# A minibinder against a DUF5329 domain-containing protein

## The starting design and how it sits

The starting design is an 88-residue minibinder modelled against a DUF5329 domain-containing protein from Alcaligenaceae.

Target sequence: MTLKTCMACAITGLSFVTTAVLAQSAPSQAQGAFAKEAYEIARNMNGLADYCQRKGYIQPGSVEDARKLLPMVESMSPDKSGGDAAEAYGIKGYVLDGTRPPVQLAESELSESEWCQQAAEGWRHWAAQLAR

Starting binder sequence: MLNRFFKKFNLIMQVVLPVKQEGDNKVVAMDEEESDEYGVVYIYLKKPDGDGVLAIVYRRDTYEIEEVYKVKREELEELKKKVEKYLQ

Structure prediction before any mutation:
Amino acid sequence: MTLKTCMACAITGLSFVTTAVLAQSAPSQAQGAFAKEAYEIARNMNGLADYCQRKGYIQPGSVEDARKLLPMVESMSPDKSGGDAAEAYGIKGYVLDGTRPPVQLAESELSESEWCQQAAEGWRHWAAQLAR
Amino acid sequence: MLNRFFKKFNLIMQVVLPVKQEGDNKVVAMDEEESDEYGVVYIYLKKPDGDGVLAIVYRRDTYEIEEVYKVKREELEELKKKVEKYLQ
């Protein structure tokens, strides 16, 4: 009777506790997630450029700057799903900033005109850099 | 909110620009790793003069670049060790 009790305690206590706990803090890994999210943001930006132009906040040249950036980001993402939805949100003035629901530009901390003009400055800057 | 969106857009462009500057290379794969504080994007490049790896370390809360590594493909294990401090 005493031998069986000692054997059971030794087996259960040693091997189970040591192995299971330490592996759970490993960094997460995801293939292609950054590229797909970048593609969706680039599509959203293209839609927002159309929105900003339709509202009269930016010039047609600024829209073309945004469109020049898309192919470079697009070429890095084999997964194109979600792009049409992201662009459609942009055309309606919604910014895909990671919130749910997406932020409506008209209700943001900047006026729409200020946002559109800041975005256009960014598009022009990067389009010039990438064209070199 | 909107400030973070512009910062994320700028990060994306900063990832794209080094790829463009590599000239005739091809992106053959992209991977990422994340910890609570940092993200790492790996860009695997096929090049005429030897394959390369670009690793971009960024802060997850601000999307600011912390470090950029550019190494040959055979140096990937040494690169992973250098990056390990961000992925604890």
């Amino acid at each position: 009777m005493t031998l069986k009790t000692c054997m059971a305690c030794a087996i259960t206590g040693l091997s189970f506790v040591t192995t299971a706990v330490l592996a759970q803090s490993a960094p997460s890994q995801a293939q292609g997630a950054f590229a797909k999210e970048a593609y969706e943001i680039a599509r959203n930006m293209n839609g927002l450029a159309d929105y900003c132009q339709r509202k009269g906040y930016i010039q047609p040249g600024s829209v073309e700057d945004a469109r020049k950036l898309l192919p470079m980001v697009e070429s890095m993402s084999p997964d194109k799903s979600g792009g049409d939805a992201a662009e459609a949100y942009g055309i309606k003035g919604y910014v895909l900033d990671g919130t749910r629901p997406p932020v409506q530009l008209a209700e943001s901390e900047l006026s729409e005109s200020e946002w559109c003009q800041q975005a256009a400055e960014g598009w022009r800057h990067w389009a010039a850099q990438l064209a070199r | 909110m909107l400030n973070r969106f512009f910062k994320k857009f700028n990060l994306i462009m900063q990832v794209v620009l080094p790829v463009k500057q590599e000239g005739d290379n091809k992106v053959v794969a992209m991977d990422e790793e994340e910890s609570d504080e940092y993200g790492v994007v790996y860009i695997y490049l096929k090049k005429p003069d030897g394959d390369g790896v670009l690793a971009i370390v960024y802060r997850r809360d601000t999307y600011e670049i912390e470090e950029v590594y550019k190494v040959k493909r055979e140096e990937l294990e040494e690169l992973k060790k250098k990056v390990e401090k961000y992925l604890q």

The binder's first helix lies along a largely hydrophobic target surface that includes Ile41, Met45, Leu69, Val73, Trp115 and Trp126. Its first strand pairs with a target strand through backbone hydrogen bonds to Ser28 and Ala30. Both helix and strand touch the target's Phe34.

All structures and effects on binding described here are computed, not measured. Each step makes one edit to the parent sequence, meaning the best binder so far, and only a predicted improvement is carried forward.

## The helix face and the neighbouring strand

The predicted effect of F5L on binding is neutral. In the first helix, binder Phe5 spans the target's Ile41, Met45, Val95, Leu96, Asp97 and Trp115. The smaller leucine reaches only Ile41, Met45 and Val95, while binder Leu17 settles against target Trp126. The aromatic ring appears dispensable, but the edit brings no gain and Phe5 stays.

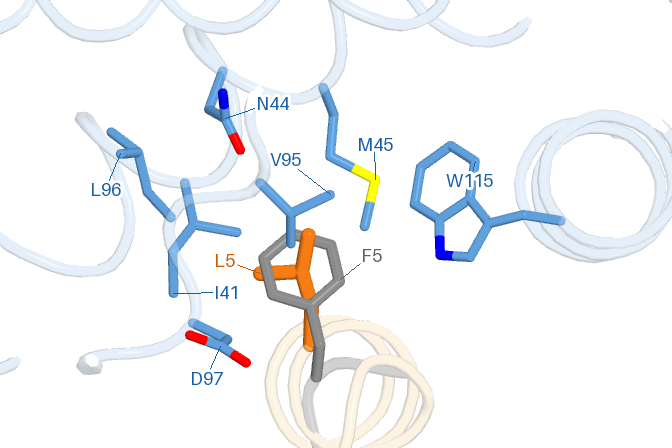
F5L beside target Ile41, Met45, Val95 and Trp115, with the old side chain in gray, the new one in orange and target residues in blue. Dashes in these pictures mark polar contacts in a single prediction; the text follows the consensus of the predictions, so the two can differ.

In the M30I variant, the binder's modelled hold on the target is weaker. Met30, on the binder's first strand, lies against target Ala35 and Met76, whereas isoleucine retains only Met76. Both side chains are hydrophobic, so the cost probably comes from shape and the lost Ala35 contact.

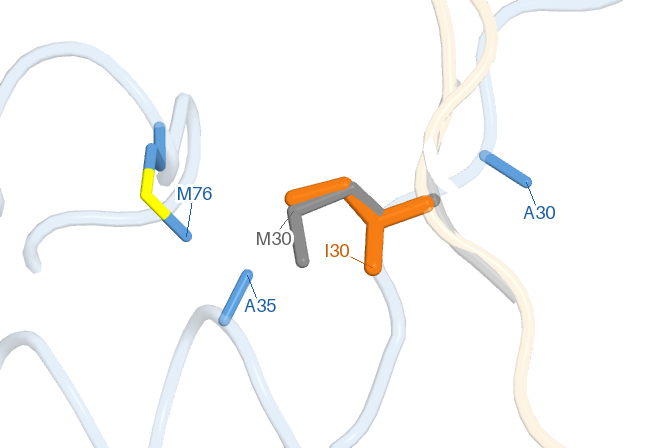
M30I near target Ala35 and Met76, with the old binder laid onto the new pose.

With L17P, binding is expected to decrease relative to the parent sequence. Binder Leu17 only grazes target Trp126, Gln129 and Leu130. Proline rests on Leu130, but the binder shifts and its Lys20 stops packing against that residue. Proline has no backbone amide hydrogen to donate, so it may distort this part of the first helix.

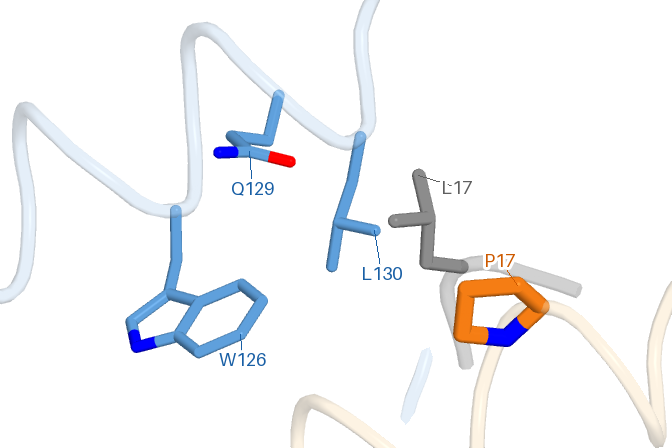
L17P with target Trp126, Gln129 and Leu130.

The computed effect of Q14Y on binding is negative. Glutamine and tyrosine at this helix position both lean on target Trp126, but with tyrosine the binder sits differently. Its Asn10 loses a hydrogen bond to Trp126 and its Met13 leaves target Leu69. A new hydrogen bond from binder Arg4 to the backbone of target Asp97 apparently does not make up for this.

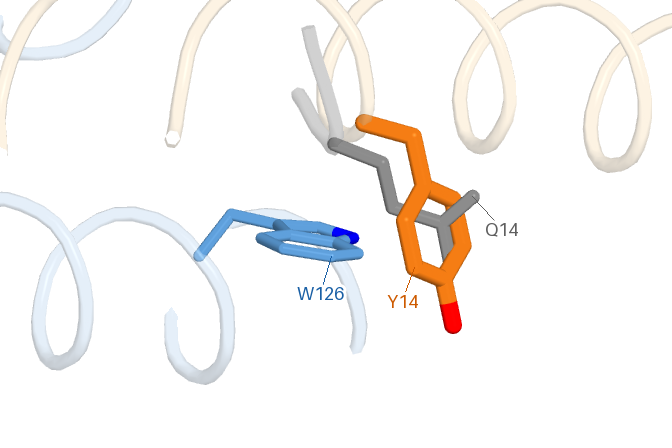
Q14Y next to target Trp126.

In the L17Y variant, the binder's hold is predicted to be weaker. Where leucine makes only glancing contact, tyrosine packs against target Trp126 and Gln129 and hydrogen-bonds to the latter. However, binder Met13 again loses target Leu69. Extra contact at the rim may be worth less than the hydrophobic packing it displaces.

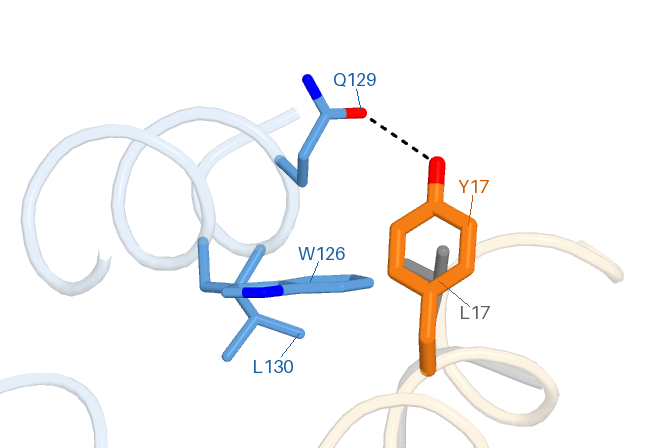
L17Y beside target Trp126, Gln129 and Leu130.

With F5M, binding is expected to fall below that of the parent sequence. Methionine keeps the ring's contacts with target Ile41, Met45, Val95 and Asp97 but gives up Leu96 and Trp115. Leucine loses those too without penalty, so the contacts alone do not explain the result. The more flexible methionine may cost more to fix in place.

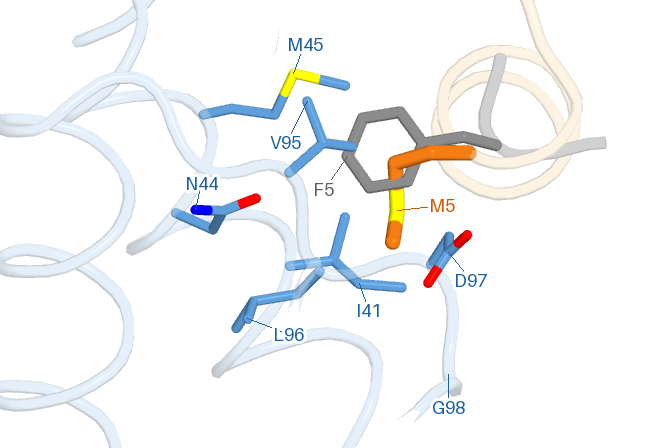
F5M among target Ile41, Met45, Val95 and Asp97.

F6Y has a negative predicted effect on binding. Binder Phe6 nestles against Trp115, Gln118 and Ala119 on a target helix, and tyrosine hardly reaches them. The only chemical difference is a hydroxyl, which suggests that the site lacks room or a polar partner for it at the ring's tip.

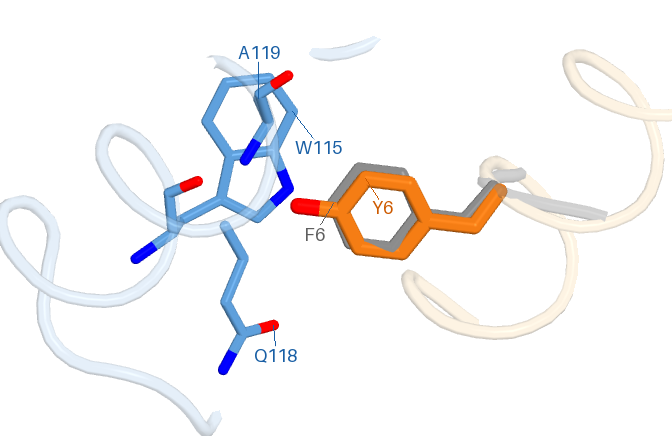
F6Y with target Trp115, Gln118 and Ala119.

In the L11E variant, the computed hold on the target is far weaker. Leu11, in the binder's first helix, lies against target Phe34, while glutamate finds no lasting partner. The binder moves, its Met13 losing target Leu69 and its Glu32 no longer packing against Phe34. A carboxylate is a poor substitute for leucine beside an aromatic ring, and it seems to unsettle both helix and strand.

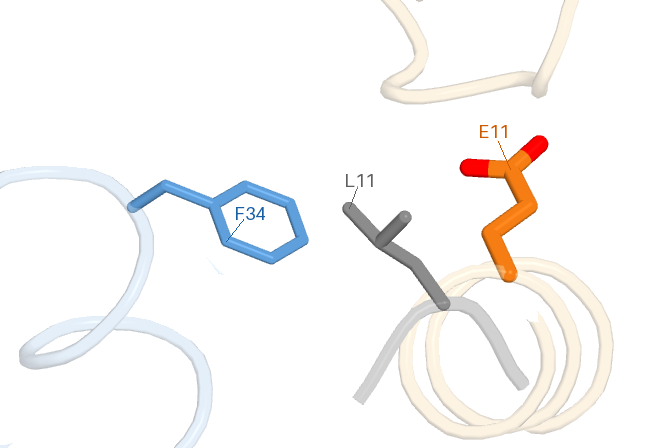
L11E next to target Phe34.

With M13D, binding is expected to drop sharply relative to the parent sequence. Binder Met13 bridges target Leu69 and Trp126. The aspartate variant cannot be placed reliably on the target, so its contacts are unknown. A short, charged side chain would plausibly leave this hydrophobic space unfilled and be costly to strip of water.

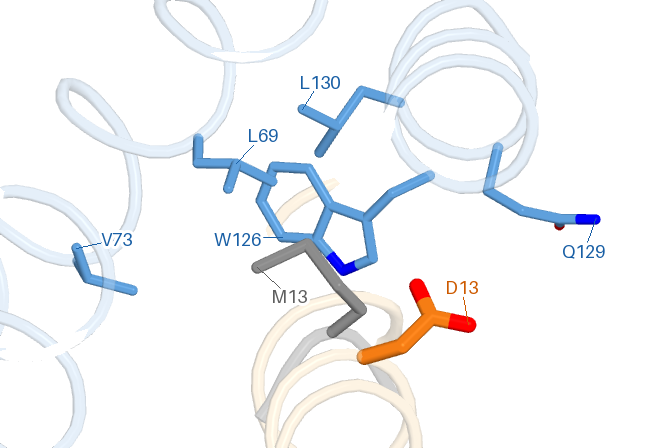
M13D with target Leu69, Val73, Trp126 and Leu130.

The modelled effect of E34Y on binding is neutral. Binder Glu34 makes a backbone hydrogen bond with target Ser28, while tyrosine loses this bond and merely brushes target Phe34. Binder Glu32 gains packing against target Ala33 and a hydrogen bond to its backbone, which may offset the loss. The parent sequence is still the starting design.

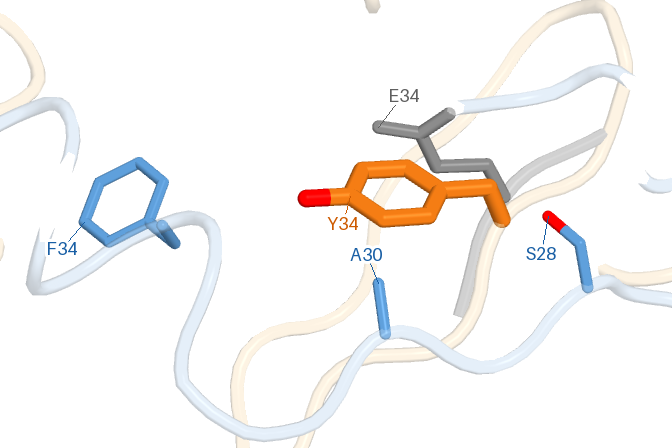
E34Y near target Ser28, Ala30 and Phe34.

## The helix from its N-terminus to its middle

In the F5I variant, the binder's predicted hold on the target is stronger. Isoleucine keeps target Ile41, Val95, Asp97 and Trp115 while letting go of Met45 and Leu96. Binder Lys8 gains a hydrogen bond to the backbone of target Asp97, and binder Asn10 now packs against target Trp126. Since neither leucine nor methionine helps here, isoleucine's compact, beta-branched shape may be what lets the helix seat better. This step carries F5I into the parent sequence.

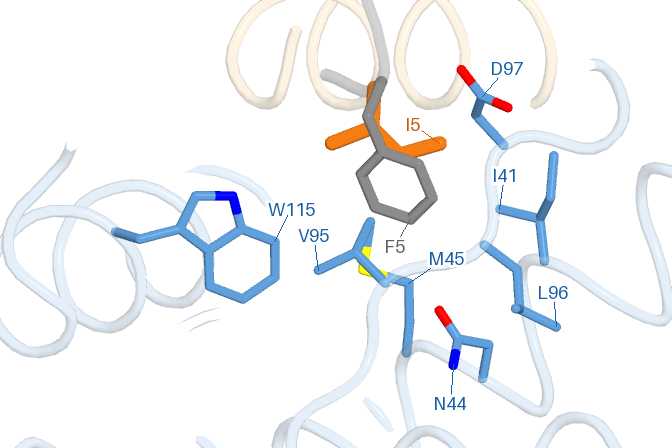
F5I among target Ile41, Met45, Val95, Asp97 and Trp115.

With F9I, binding is expected to decrease relative to the new parent sequence. Binder Phe9 reaches target Met45, Leu69, Trp123 and Trp126, but isoleucine touches only Met45. The binder shifts, and despite some new contacts, its Ile12, Met13 and Met30 lose target Val73, Leu69 and Ala35, respectively. Unlike position 5, this site seems to need the reach of a large ring.

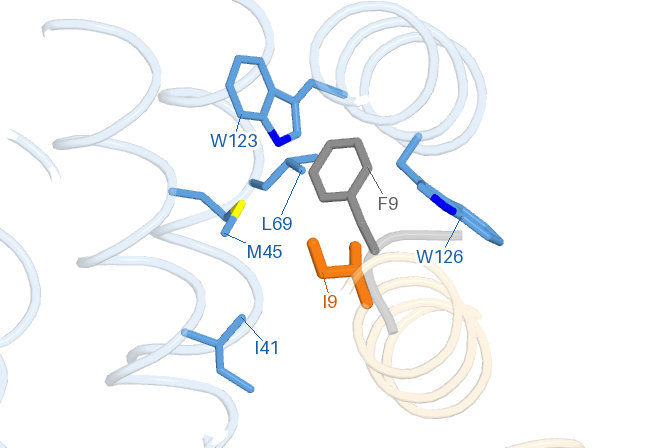
F9I with target Met45, Leu69, Trp123 and Trp126.

The predicted effect of M13L on binding is strongly negative. Leucine keeps methionine's contact with target Trp126 but misses Leu69. Binder Phe9 picks up target Ile41, while binder Lys8 loses its hydrogen bond to target Asp97. Together with M13D, this suggests that hydrophobicity alone is not enough and that the site favors methionine's long, unbranched chain.

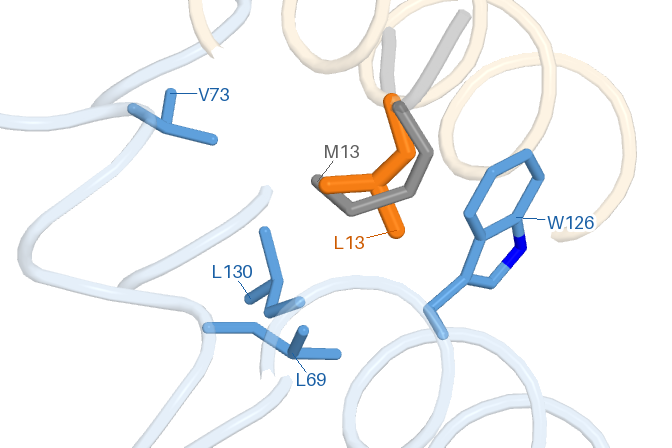
M13L beside target Leu69, Val73 and Trp126.

In the L2T variant, the modelled hold on the target is essentially unchanged. Leu2, at the start of the binder's helix, contacts target Val95, Ser108 and Trp115 in the parent sequence. Threonine gives these up and only skims target Glu109. Packing at this end of the helix appears to contribute little, and Leu2 stays.

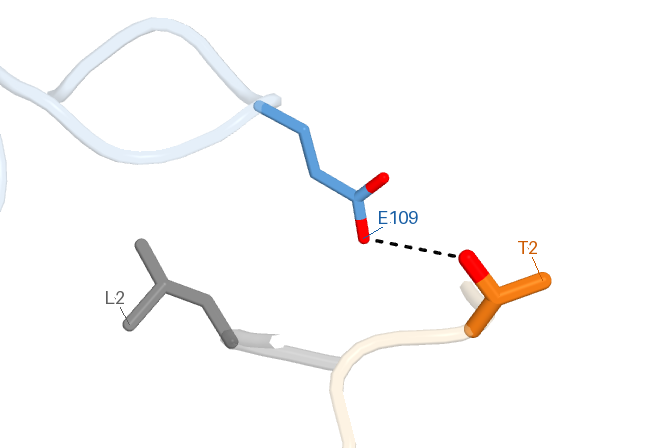
L2T near target Glu109, with the old binder laid onto the new pose.

## The strand pairing and the polar rim

With M30V, binding is expected to increase relative to the parent sequence. In the parent, binder Met30 shares a backbone hydrogen bond with target Gly32 and touches Phe34, Ala35 and Met76. Valine keeps the bond and the Ala35 contact, while binder Val27 takes over target Met76 and binder Met13 gains target Leu130.

Valine suits a strand, but so does isoleucine, which loses Ala35 and fares worse in the earlier step. Valine's smaller size may make the difference, although the two edits are made on different parent sequences. M30V is carried forward alongside F5I.

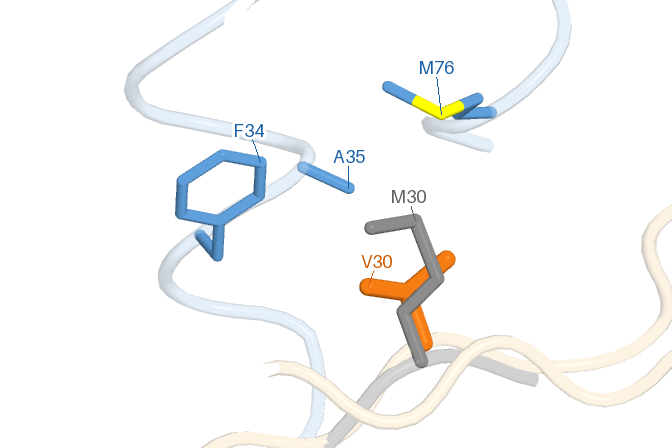
M30V with target Phe34, Ala35 and Met76.

The computed effect of E34D on binding is neutral. Aspartate keeps the charge but loses the backbone hydrogen bond to target Ser28 and forms no stable contact in its place. As with E34Y, this end of the strand pairing seems to matter little.

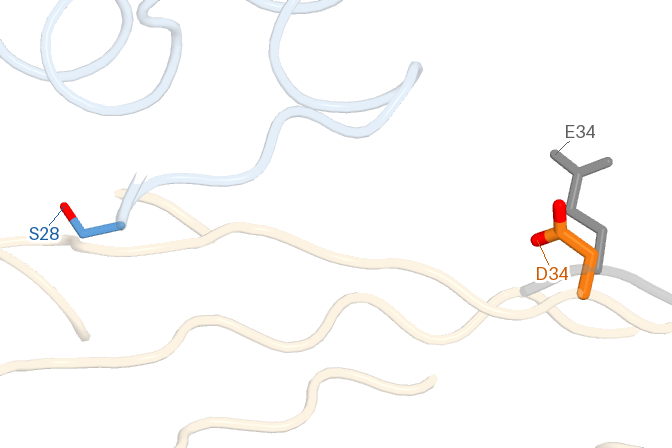
E34D near target Ser28.

In the A29E variant, the binder's hold is predicted to be about the same. Ala29, on the binder's first strand, has no persistent contact with the target, whereas glutamate hydrogen-bonds to target Gln31. Binder Ile5 meanwhile loses target Asp97. The changes may cancel, or the new bond may gain little over bonding to water.

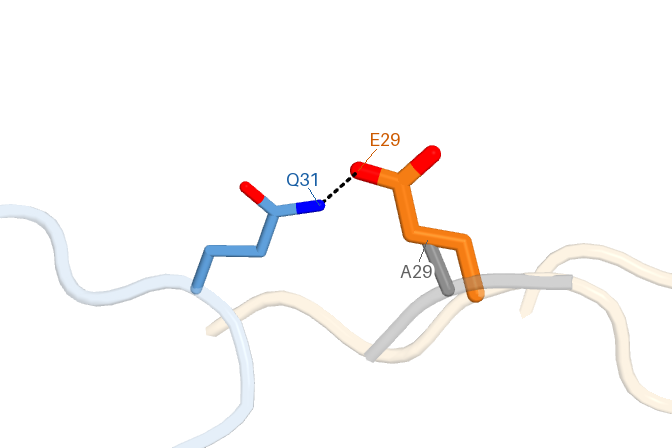
A29E next to target Gln31.

With N10D, binding is expected to stay level with the parent sequence. Aspartate is close to asparagine in shape, and at this helix position both pack against target Trp126 and hydrogen-bond to it. Binder Val15 gains target Met76 without evident benefit. The charge seems tolerated here, but the edit is not kept.

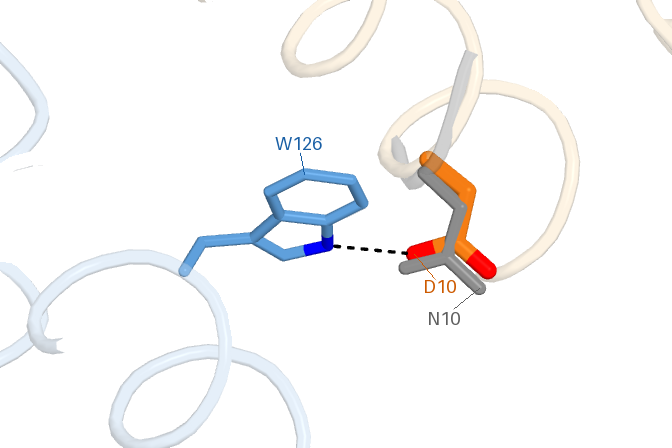
N10D beside target Trp126.

## The whole interface

The best design overall carries F5I and M30V, and its predicted binding is far better than that of the starting design, with a confidently modelled interface.

Final binder sequence: MLNRIFKKFNLIMQVVLPVKQEGDNKVVAVDEEESDEYGVVYIYLKKPDGDGVLAIVYRRDTYEIEEVYKVKREELEELKKKVEKYLQ

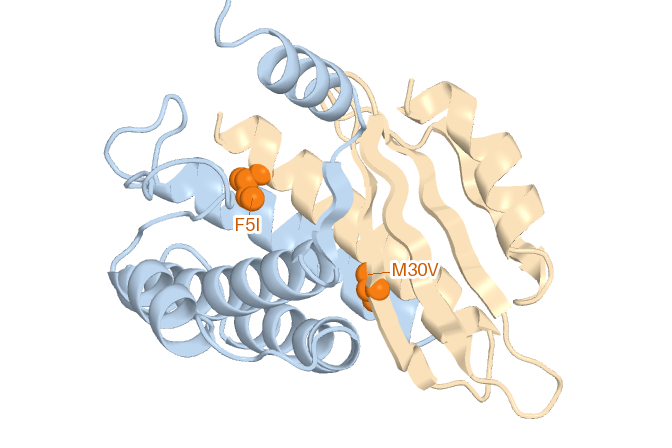
The final complex, with the target in pale blue, the binder in pale orange and the side chains changed by F5I and M30V as orange spheres.

The predictions favor a hydrophobic helix face with closely matched side-chain shapes. On the binder, that means phenylalanine at position 6 against target Trp115, phenylalanine at 9 against target Met45, Leu69 and Trp123, and methionine at 13 reaching target Leu69 and Trp126. Position 5 does best with isoleucine, and position 11 prefers leucine to glutamate. On the strand, a small hydrophobic valine is favored at binder position 30, beside target Ala35, with backbone pairing to target Ala30 and Gly32 in place.

Binder positions 2, 10, 29 and 34 accept the edits tried without predicted gain. The predictions argue most strongly against an acidic residue at 11 or 13 and against leucine at 13. They also disfavor tyrosine at 6, 14 or 17, proline at 17, methionine at 5 and isoleucine at 9 or 30. Many of the unfavorable edits separate binder position 13 from target Leu69, which makes that a contact worth preserving.